# Side-chain changes in a nanobody against a bacterial peroxiredoxin

The target is a bacterial peroxiredoxin.

Target sequence: MILGILVNSDKHLDDIVGLVKAAKDAGHGVKMFAMDDGTLLMEEICKQVGDGAEVAYCNHSAEPRGVKDVEGATSGSQYQNAVMVHDSDKVVVF

Starting nanobody (numbered sequentially along the chain): QVQLVESGGGSVQAGGSLRLSCVASGDTLSRYTVGWFRQAPGKEREGVAALGSGGSSTYYADSVKGRFTVSLDNAKNTVYLQMNSLKPEDTALYYCAAAPPFLLGYLKPGEYDYWGQGTQVTVSA

In silico complex, binder last:
């Protein structure tokens, strides 16, 4: 099973990280896309989850927020969101 | 630039097993989408299995589901294809390929940028 996680706000870091770890422990694939204020969490999420998720973020949201060059994440657009939604069996939004 | 070298091909009777290896140099495979492809004589190259970056997700062609398993060994910078319950229809030249993360078509050869030279698998009845 592939779990999709859309990160739209900057308020749920611990819940997001916990969900990724729980999904990986249960043997699930994890894809993540961040947009809007969710892009503010990208560095810390990638630091804490490592290879536990395939991660992308909206560059259009990230640029005005001073977020760039996040190690372990793909700088992208709504295209990566569409790929995530297409491939995921379930999608959860934060 | 990543360079890919496949190995582990050979001849086996139907019902047998083989494990293919794809060793990478020049870059870290966990940063790539990695796919296994095959091409039989007179046929088009087709996707067999793929692994999302970091090994977080897997994709399989319907014809190999339940028989083939793709995996990543980060320490050896190597992706494996374990092939069980082999059939004569699995006879082909097998290729490893790499692409950036987030592909719409994980089993589409046109999505992949870097390719190995291939390793032959022959399955006799």
């Amino acid at each position: 099973m592939i779990l999709g996680i859309l990160v739209n706000s900057d308020k749920h870091l611990d819940d997001i990280v916990g969900l990724v770890k729980a999904a990986k422990d249960a043997g699930h694939g994890v894809k993540m896309f961040a947009m809007d204020d969710g892009t503010l969490l990208m560095e810390e999420i990638c630091k804490q989850v490592g290879d536990g998720a395939e991660v992308a973020y909206c560059n259009h949201s990230a640029e005005p927020r001073g977020v760039k060059d996040v190690e372990g994440a793909t700088s992208g657009s709504q295209y990566q969101n569409a790929v995530m939604v297409h491939d995921s069996d379930k999608v959860v939004v934060f | 630039q990543v360079q890919l070298v496949e190995s582990g091909g050979g001849s086996v009777q139907a019902g047998g097993s083989l494990r293919l290896s794809c060793v990478a140099s020049g870059d870290t495979l966990s940063r790539y989408t990695v796919g296994w492809f095959r091409q039989a004589p007179g046929k088009e190259r087709e996707g067999v299995a793929a692994l999302g970056s970091g090994g977080s997700s897997t994709y399989y062609a319907d014809s190999v589901k339940g028989r083939f398993t793709v995996s990543l060994d980060n320490a050896k910078n190597t992706v494996y294809l374990q092939m069980n319950s082999l059939k004569p229809e699995d006879t082909a030249l097998y290729y490893c390929a790499a692409a950036p993360p987030f592909l719409l078509g994980y089993l589409k050869p046109g999505e992949y940028d870097y390719w190995g030279q291939g390793t032959q698998v022959t399955v006799s009845a």

All structures and binding effects here are predictions rather than measurements, and they may be mistaken.

## 1. G52→A + Y106→L

This pair is expected to reduce affinity relative to the starting design. G52 in CDR2 only grazes the target's E54, while Y106 in CDR3 hydrogen-bonds to the target's K31. Alanine adds a methyl group and leucine cannot make that bond, but the variant has no reliable modelled pose, and neither change can be singled out. The start remains the working design.

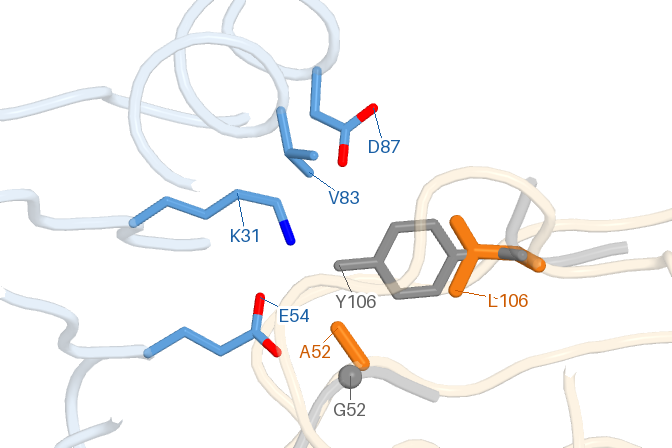
G52→A + Y106→L near target K31, E54, V83 and D87, with old side chains in gray, new ones in orange and target residues in blue. Each close-up shows one of several predicted models, with close polar atoms joined by dashes; the text counts only contacts that most of the models share.

## 2. L103→S + Y106→R

A large reduction in affinity is expected. L103 in CDR3 makes only glancing contact with target V83 and D87. Serine removes its hydrophobic bulk, while arginine puts a positive charge where Y106 bonded to the target's positive K31. Either could hurt, and with no dependable pose the cause stays open.

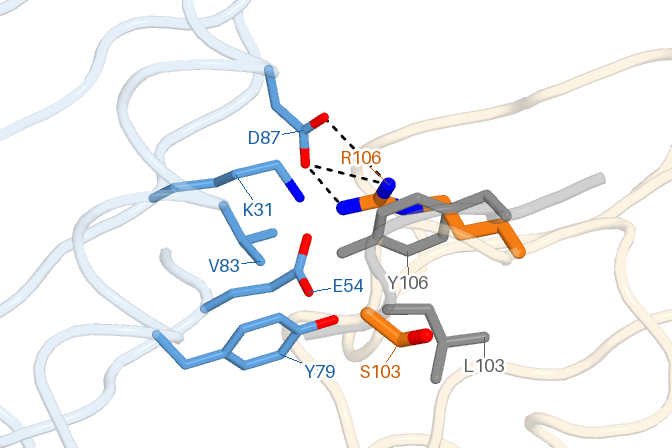
L103→S + Y106→R with target K31, E54, Y79, V83 and D87.

## 3. Y59→F

Phenylalanine at this CDR2 position is expected to reduce affinity. Y59 rests against target I2 and hydrogen-bonds to K31. The change keeps the ring and removes only the hydroxyl, yet the complex can no longer be modelled with confidence. That suggests the polar tip matters.

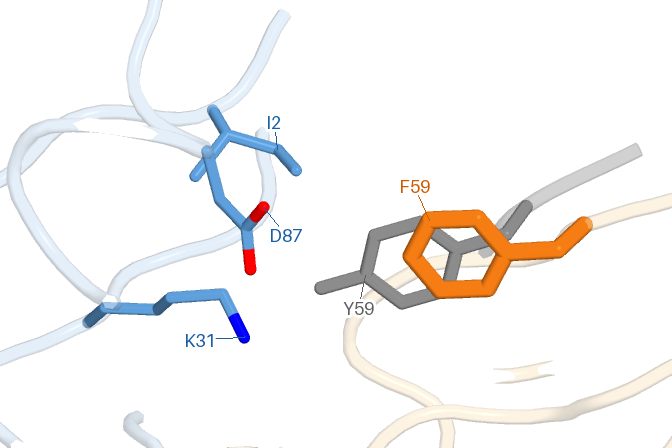
Y59→F beside target I2, K31 and D87.

## 4. Y59→H

With histidine, too, affinity is expected to fall, and the pose is uncertain. Histidine can form hydrogen bonds, but it is shorter than tyrosine. It probably cannot both cover target I2 and place a polar atom where K31 needs one.

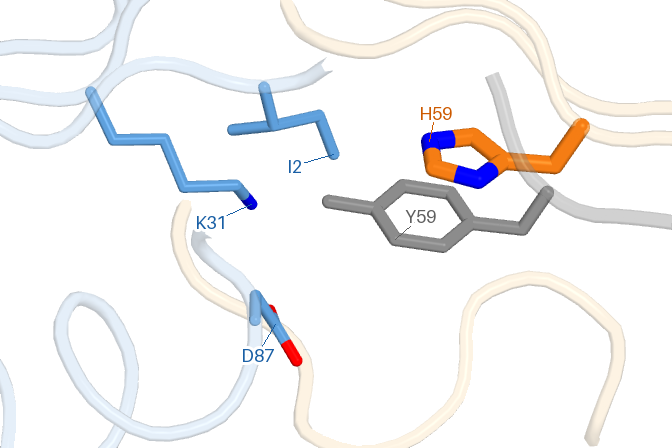
Y59→H beside target I2, K31 and D87.

## 5. F102→N

This change is expected to reduce affinity sharply. F102 in CDR3 lies between a target strand (E54, V55, A56) and a helix (Q80, V83). Small, polar asparagine gives no convincing pose, likely because it cannot replace the ring's broad nonpolar surface.

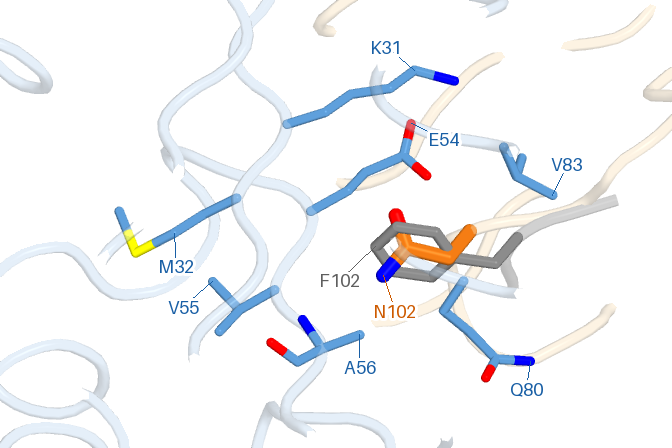
F102→N amid target E54, V55, A56, Q80 and V83.

## 6. G54→Q + S56→G

Together these CDR2 changes are expected to enhance affinity. Before, the binder's G54 just brushes target D51, and S56 leans on target A53. Afterward, Q54 makes a backbone-to-backbone hydrogen bond with target G52, and G56 makes one with target V30. The binder's S57 also gains a bond to target E54, and its L104 meets target Y79.

The new main-chain bonds suggest a better-seated loop, though the credit cannot be divided between the changes. Both enter the working design.

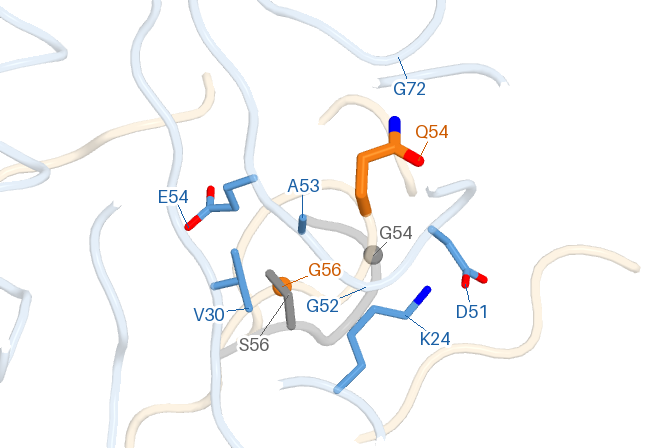
G54→Q + S56→G with target V30, D51, G52, A53 and E54.

## 7. S57→P

Proline at this CDR2 position is expected to enhance affinity further. S57 touches target I2 and hydrogen-bonds to E54. P57 gives up that bond but nestles against I2, G29, V30 and K31, all on target strands. The binder's Q54 adds a backbone bond with target A53, while G56 loses its bond with V30.

Wider nonpolar contact and a stiffer loop plausibly outweigh the lost bonds. P57 joins the working design.

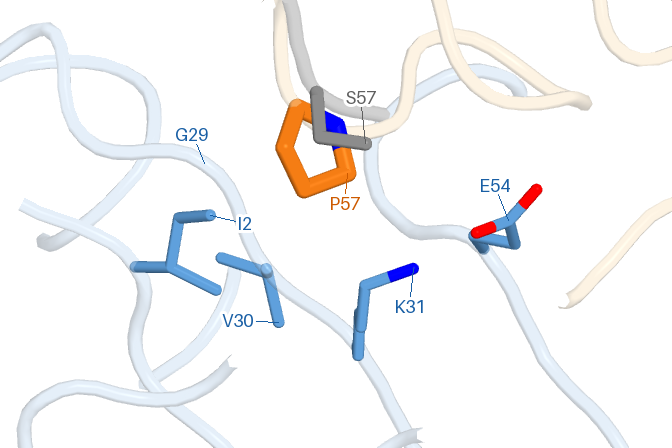
S57→P against target I2, G29, V30, K31 and E54.

## 8. Q54→G + P57→T

Affinity is expected to drop steeply with this pair. Q54 has backbone bonds with target G52 and A53 and lies against G72, whereas glycine only skims D51. T57 keeps proline's contact with target G29 and K31 and bonds to E54, but lets go of I2 and V30.

Elsewhere, the binder's F102 gains a backbone bond to target E54, and Y59 loses a bond it has acquired with target D87. A looser CDR2 is a plausible cause, with either change possibly contributing.

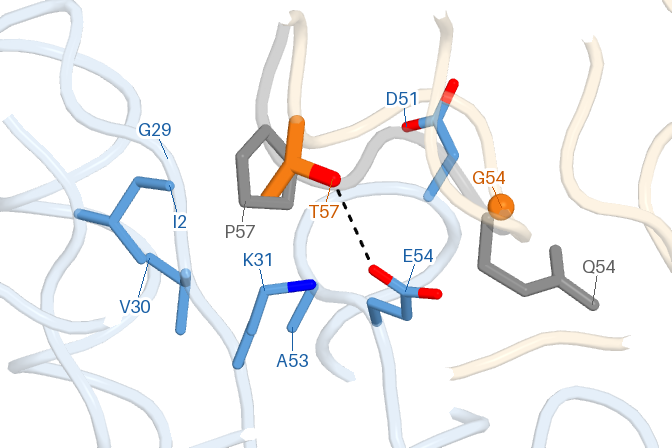
Q54→G + P57→T with target I2, G29, V30, K31, D51, A53 and E54.

## 9. G52→D

Aspartate is expected to reduce affinity greatly, and it leaves no trustworthy pose. The binder's G52 makes minimal contact but sits next to target E54. There may be little room for a side chain, which would also fit the alanine pair in variant 1. A negative charge facing a glutamate could add repulsion.

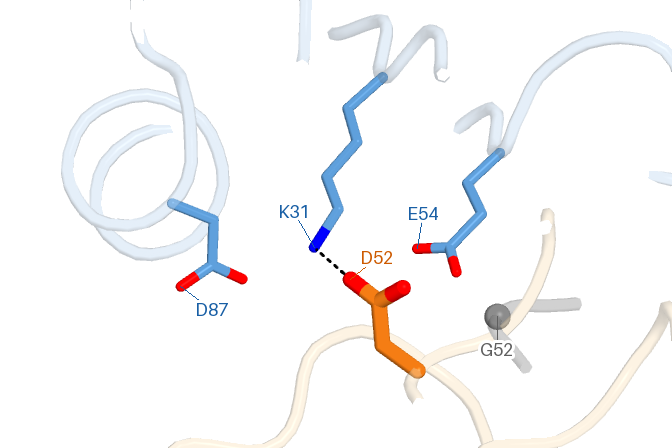
G52→D near target K31, E54 and D87.

## 10. S53→I

Here the expectation is a severe loss of affinity. S53 in CDR2 sits against target E54 and hydrogen-bonds to it through both backbone and side chain. Isoleucine has no hydroxyl and would probably crowd the carboxylate with a branched hydrocarbon, although the resulting pose is too uncertain to show this.

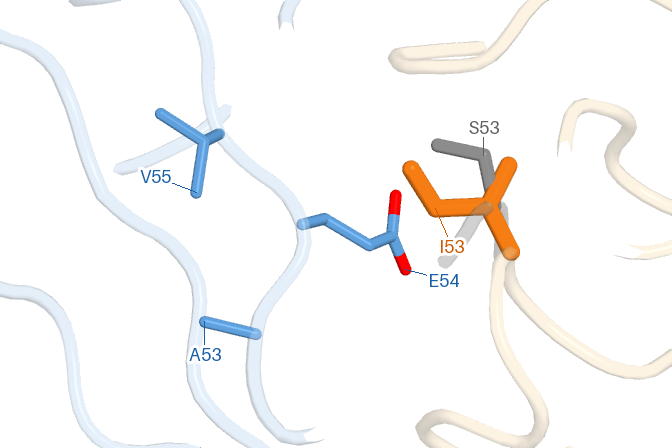
S53→I beside target A53, E54 and V55.

## 11. Y106→P

This change is expected to enhance affinity. In the working design, Y106 hydrogen-bonds to target K31 and E54, whereas P106 has no lasting contact with the target. The binder's F102 gains a backbone bond to E54, and L104 loses contact with target V83.

The contacts alone do not explain the gain. Proline may hold CDR3 in a favorable shape, which the leucine and arginine in variants 1 and 2 would not do in the same way. The working design takes on P106.

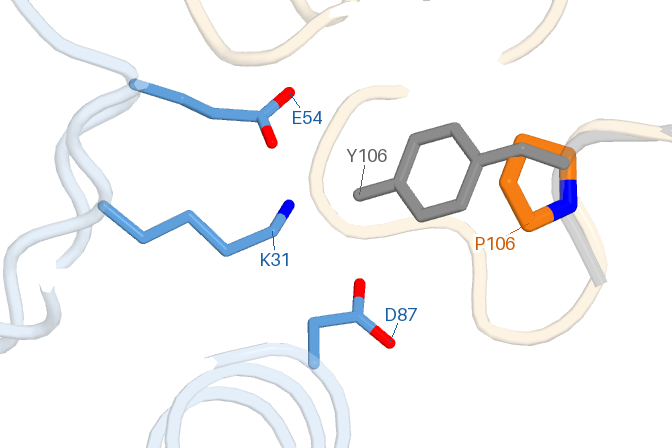
Y106→P near target K31, E54 and D87.

## 12. L104→F

Affinity is expected to stay about the same. L104 in CDR3 rests on target H86, and phenylalanine spreads along the helix to reach Y79, A82 and V83 as well. The contacts do not reveal why the added coverage brings no benefit. The working design keeps leucine.

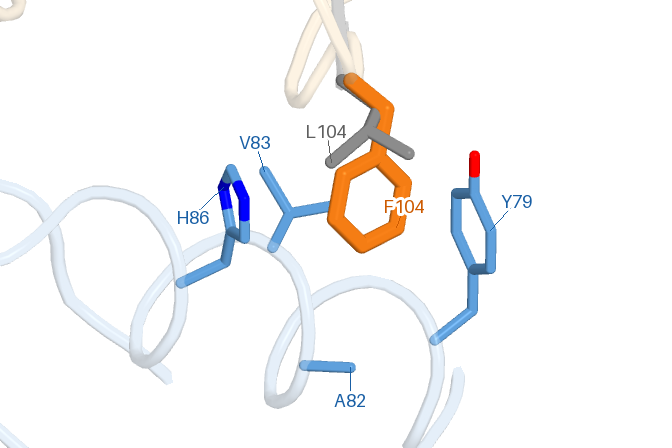
L104→F along target Y79, A82, V83 and H86.

## 13. P57→T

On its own, this change is expected to reduce affinity. Threonine retains proline's contact with target I2, G29 and K31 but not V30. It adds a hydrogen bond to target E54, and the binder's G56 recovers its backbone bond with V30. As with serine, those bonds seem to be worth less than proline's fit and rigidity.

The larger loss in variant 8 hints that Q54 also contributes, although that variant still carries Y106.

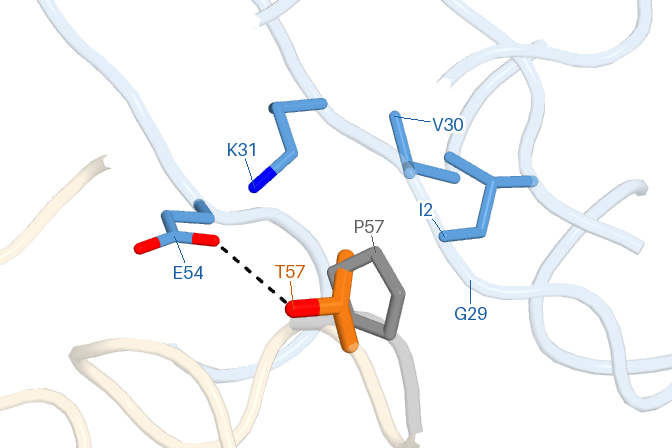
P57→T against target I2, G29, V30, K31 and E54.

## 14. F102→L

A major reduction in affinity is expected. F102 contacts target E54, V55, A56, Q80 and V83, and its backbone bonds to E54. Leucine preserves the hydrophobic character but, like asparagine, yields no well-defined complex. The site appears to need the size and flat shape of the ring.

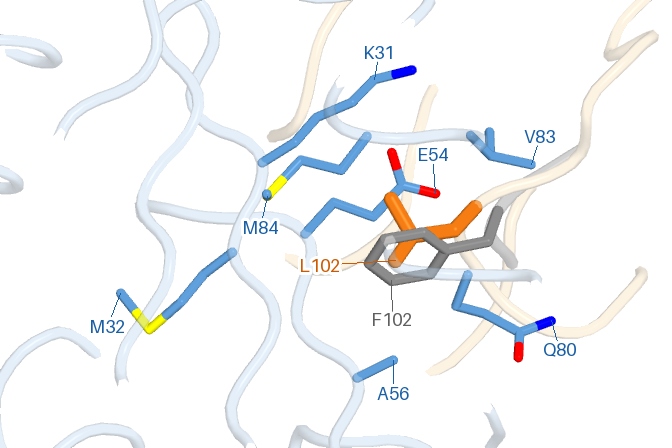
F102→L amid target E54, A56, Q80, V83 and M84.

## 15. L103→E

Glutamate is expected to reduce affinity. L103 lightly touches target V83 and D87, while E103 hydrogen-bonds to target Y79, as does the backbone of the binder's L104. F102 picks up contact with target K31 and M84 but loses its backbone bond to E54, and S53 no longer sits snugly against that glutamate.

The new contacts may come at the cost of a disturbed fit around E54. Leucine may also help support CDR3, which would be consistent with the serine pair in variant 2.

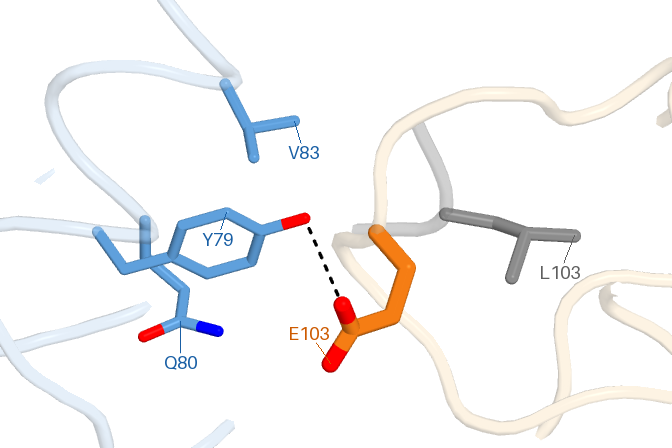
L103→E beside target Y79, Q80 and V83.

## 16. Y59→P

Proline here is expected to reduce affinity drastically. Y59 covers target I2 and hydrogen-bonds to K31 and D87, while P59 keeps no consistent contact, and the nanobody shifts on the target. The binder's Q54 leaves target G72, bonding instead to K24 and the backbone of V30 and touching K31. P57 comes off target I2, and S53 loses its close fit against E54.

Along with the phenylalanine and histidine results, this suggests that Y59 anchors the pose through both its reach and its hydroxyl.

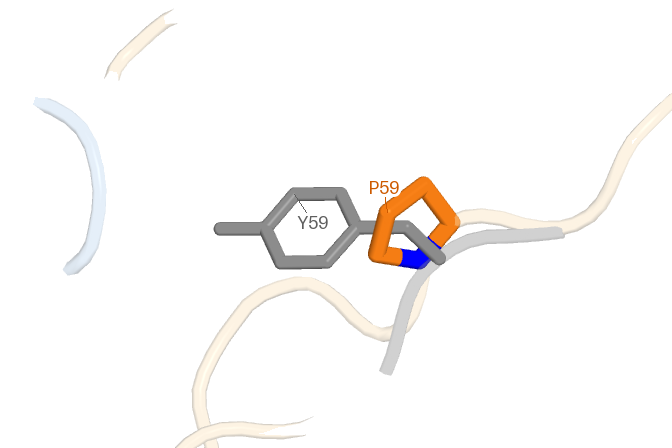
Y59→P, with the old binder laid onto the new pose and no target residue close enough to be drawn.

## The final design and what this target favors

The best design is variant 11, which carries G54→Q + S56→G + S57→P + Y106→P. Its interface is modelled with confidence, and it is expected to have much higher affinity than the start.

Final sequence: QVQLVESGGGSVQAGGSLRLSCVASGDTLSRYTVGWFRQAPGKEREGVAALGSQGGPTYYADSVKGRFTVSLDNAKNTVYLQMNSLKPEDTALYYCAAAPPFLLGPLKPGEYDYWGQGTQVTVSA

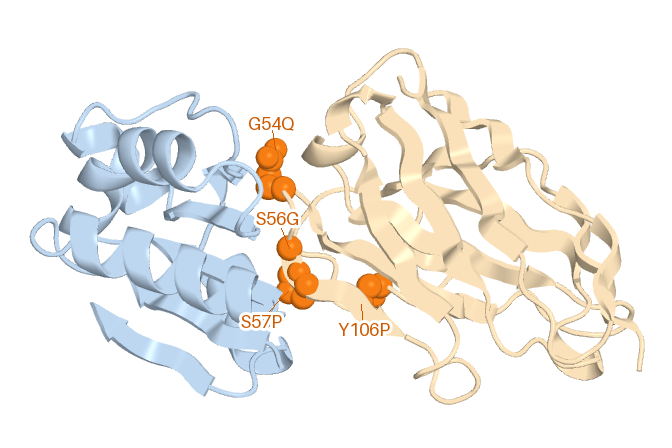
The whole final complex, with the target in pale blue, the binder in pale orange and side chains that differ from the start as orange spheres.

The predictions favor an interface carried by the binder's F102, Y59 and S53. Position 102 needs an aromatic ring between the target's E54–A56 strand and the helix bearing Q80 and V83. Position 59 needs tyrosine to cover target I2 and bond to K31 and D87. Position 53 suits a small hydrogen-bond donor facing target E54.

Around these, the models prefer proline at 57 against the target's strands, and Q54 with G56 in a loop whose backbone bonds to target G52 and A53. Proline is also favored at 106, apparently for loop shape, while 104 accepts leucine or phenylalanine. The binder's R31 forms a salt bridge with target E71, the G55 backbone bonds to K24, and framework N74 bonds to D51, but the importance of these contacts is untested.

The predictions argue against adding a side chain at binder position 52, especially an acidic one, and against hydrophobic bulk at 53, glutamate at 103, or a smaller residue at 59 or 102. They also caution against chasing extra hydrogen bonds: at 57 and 103, new bonds come with lower expected affinity.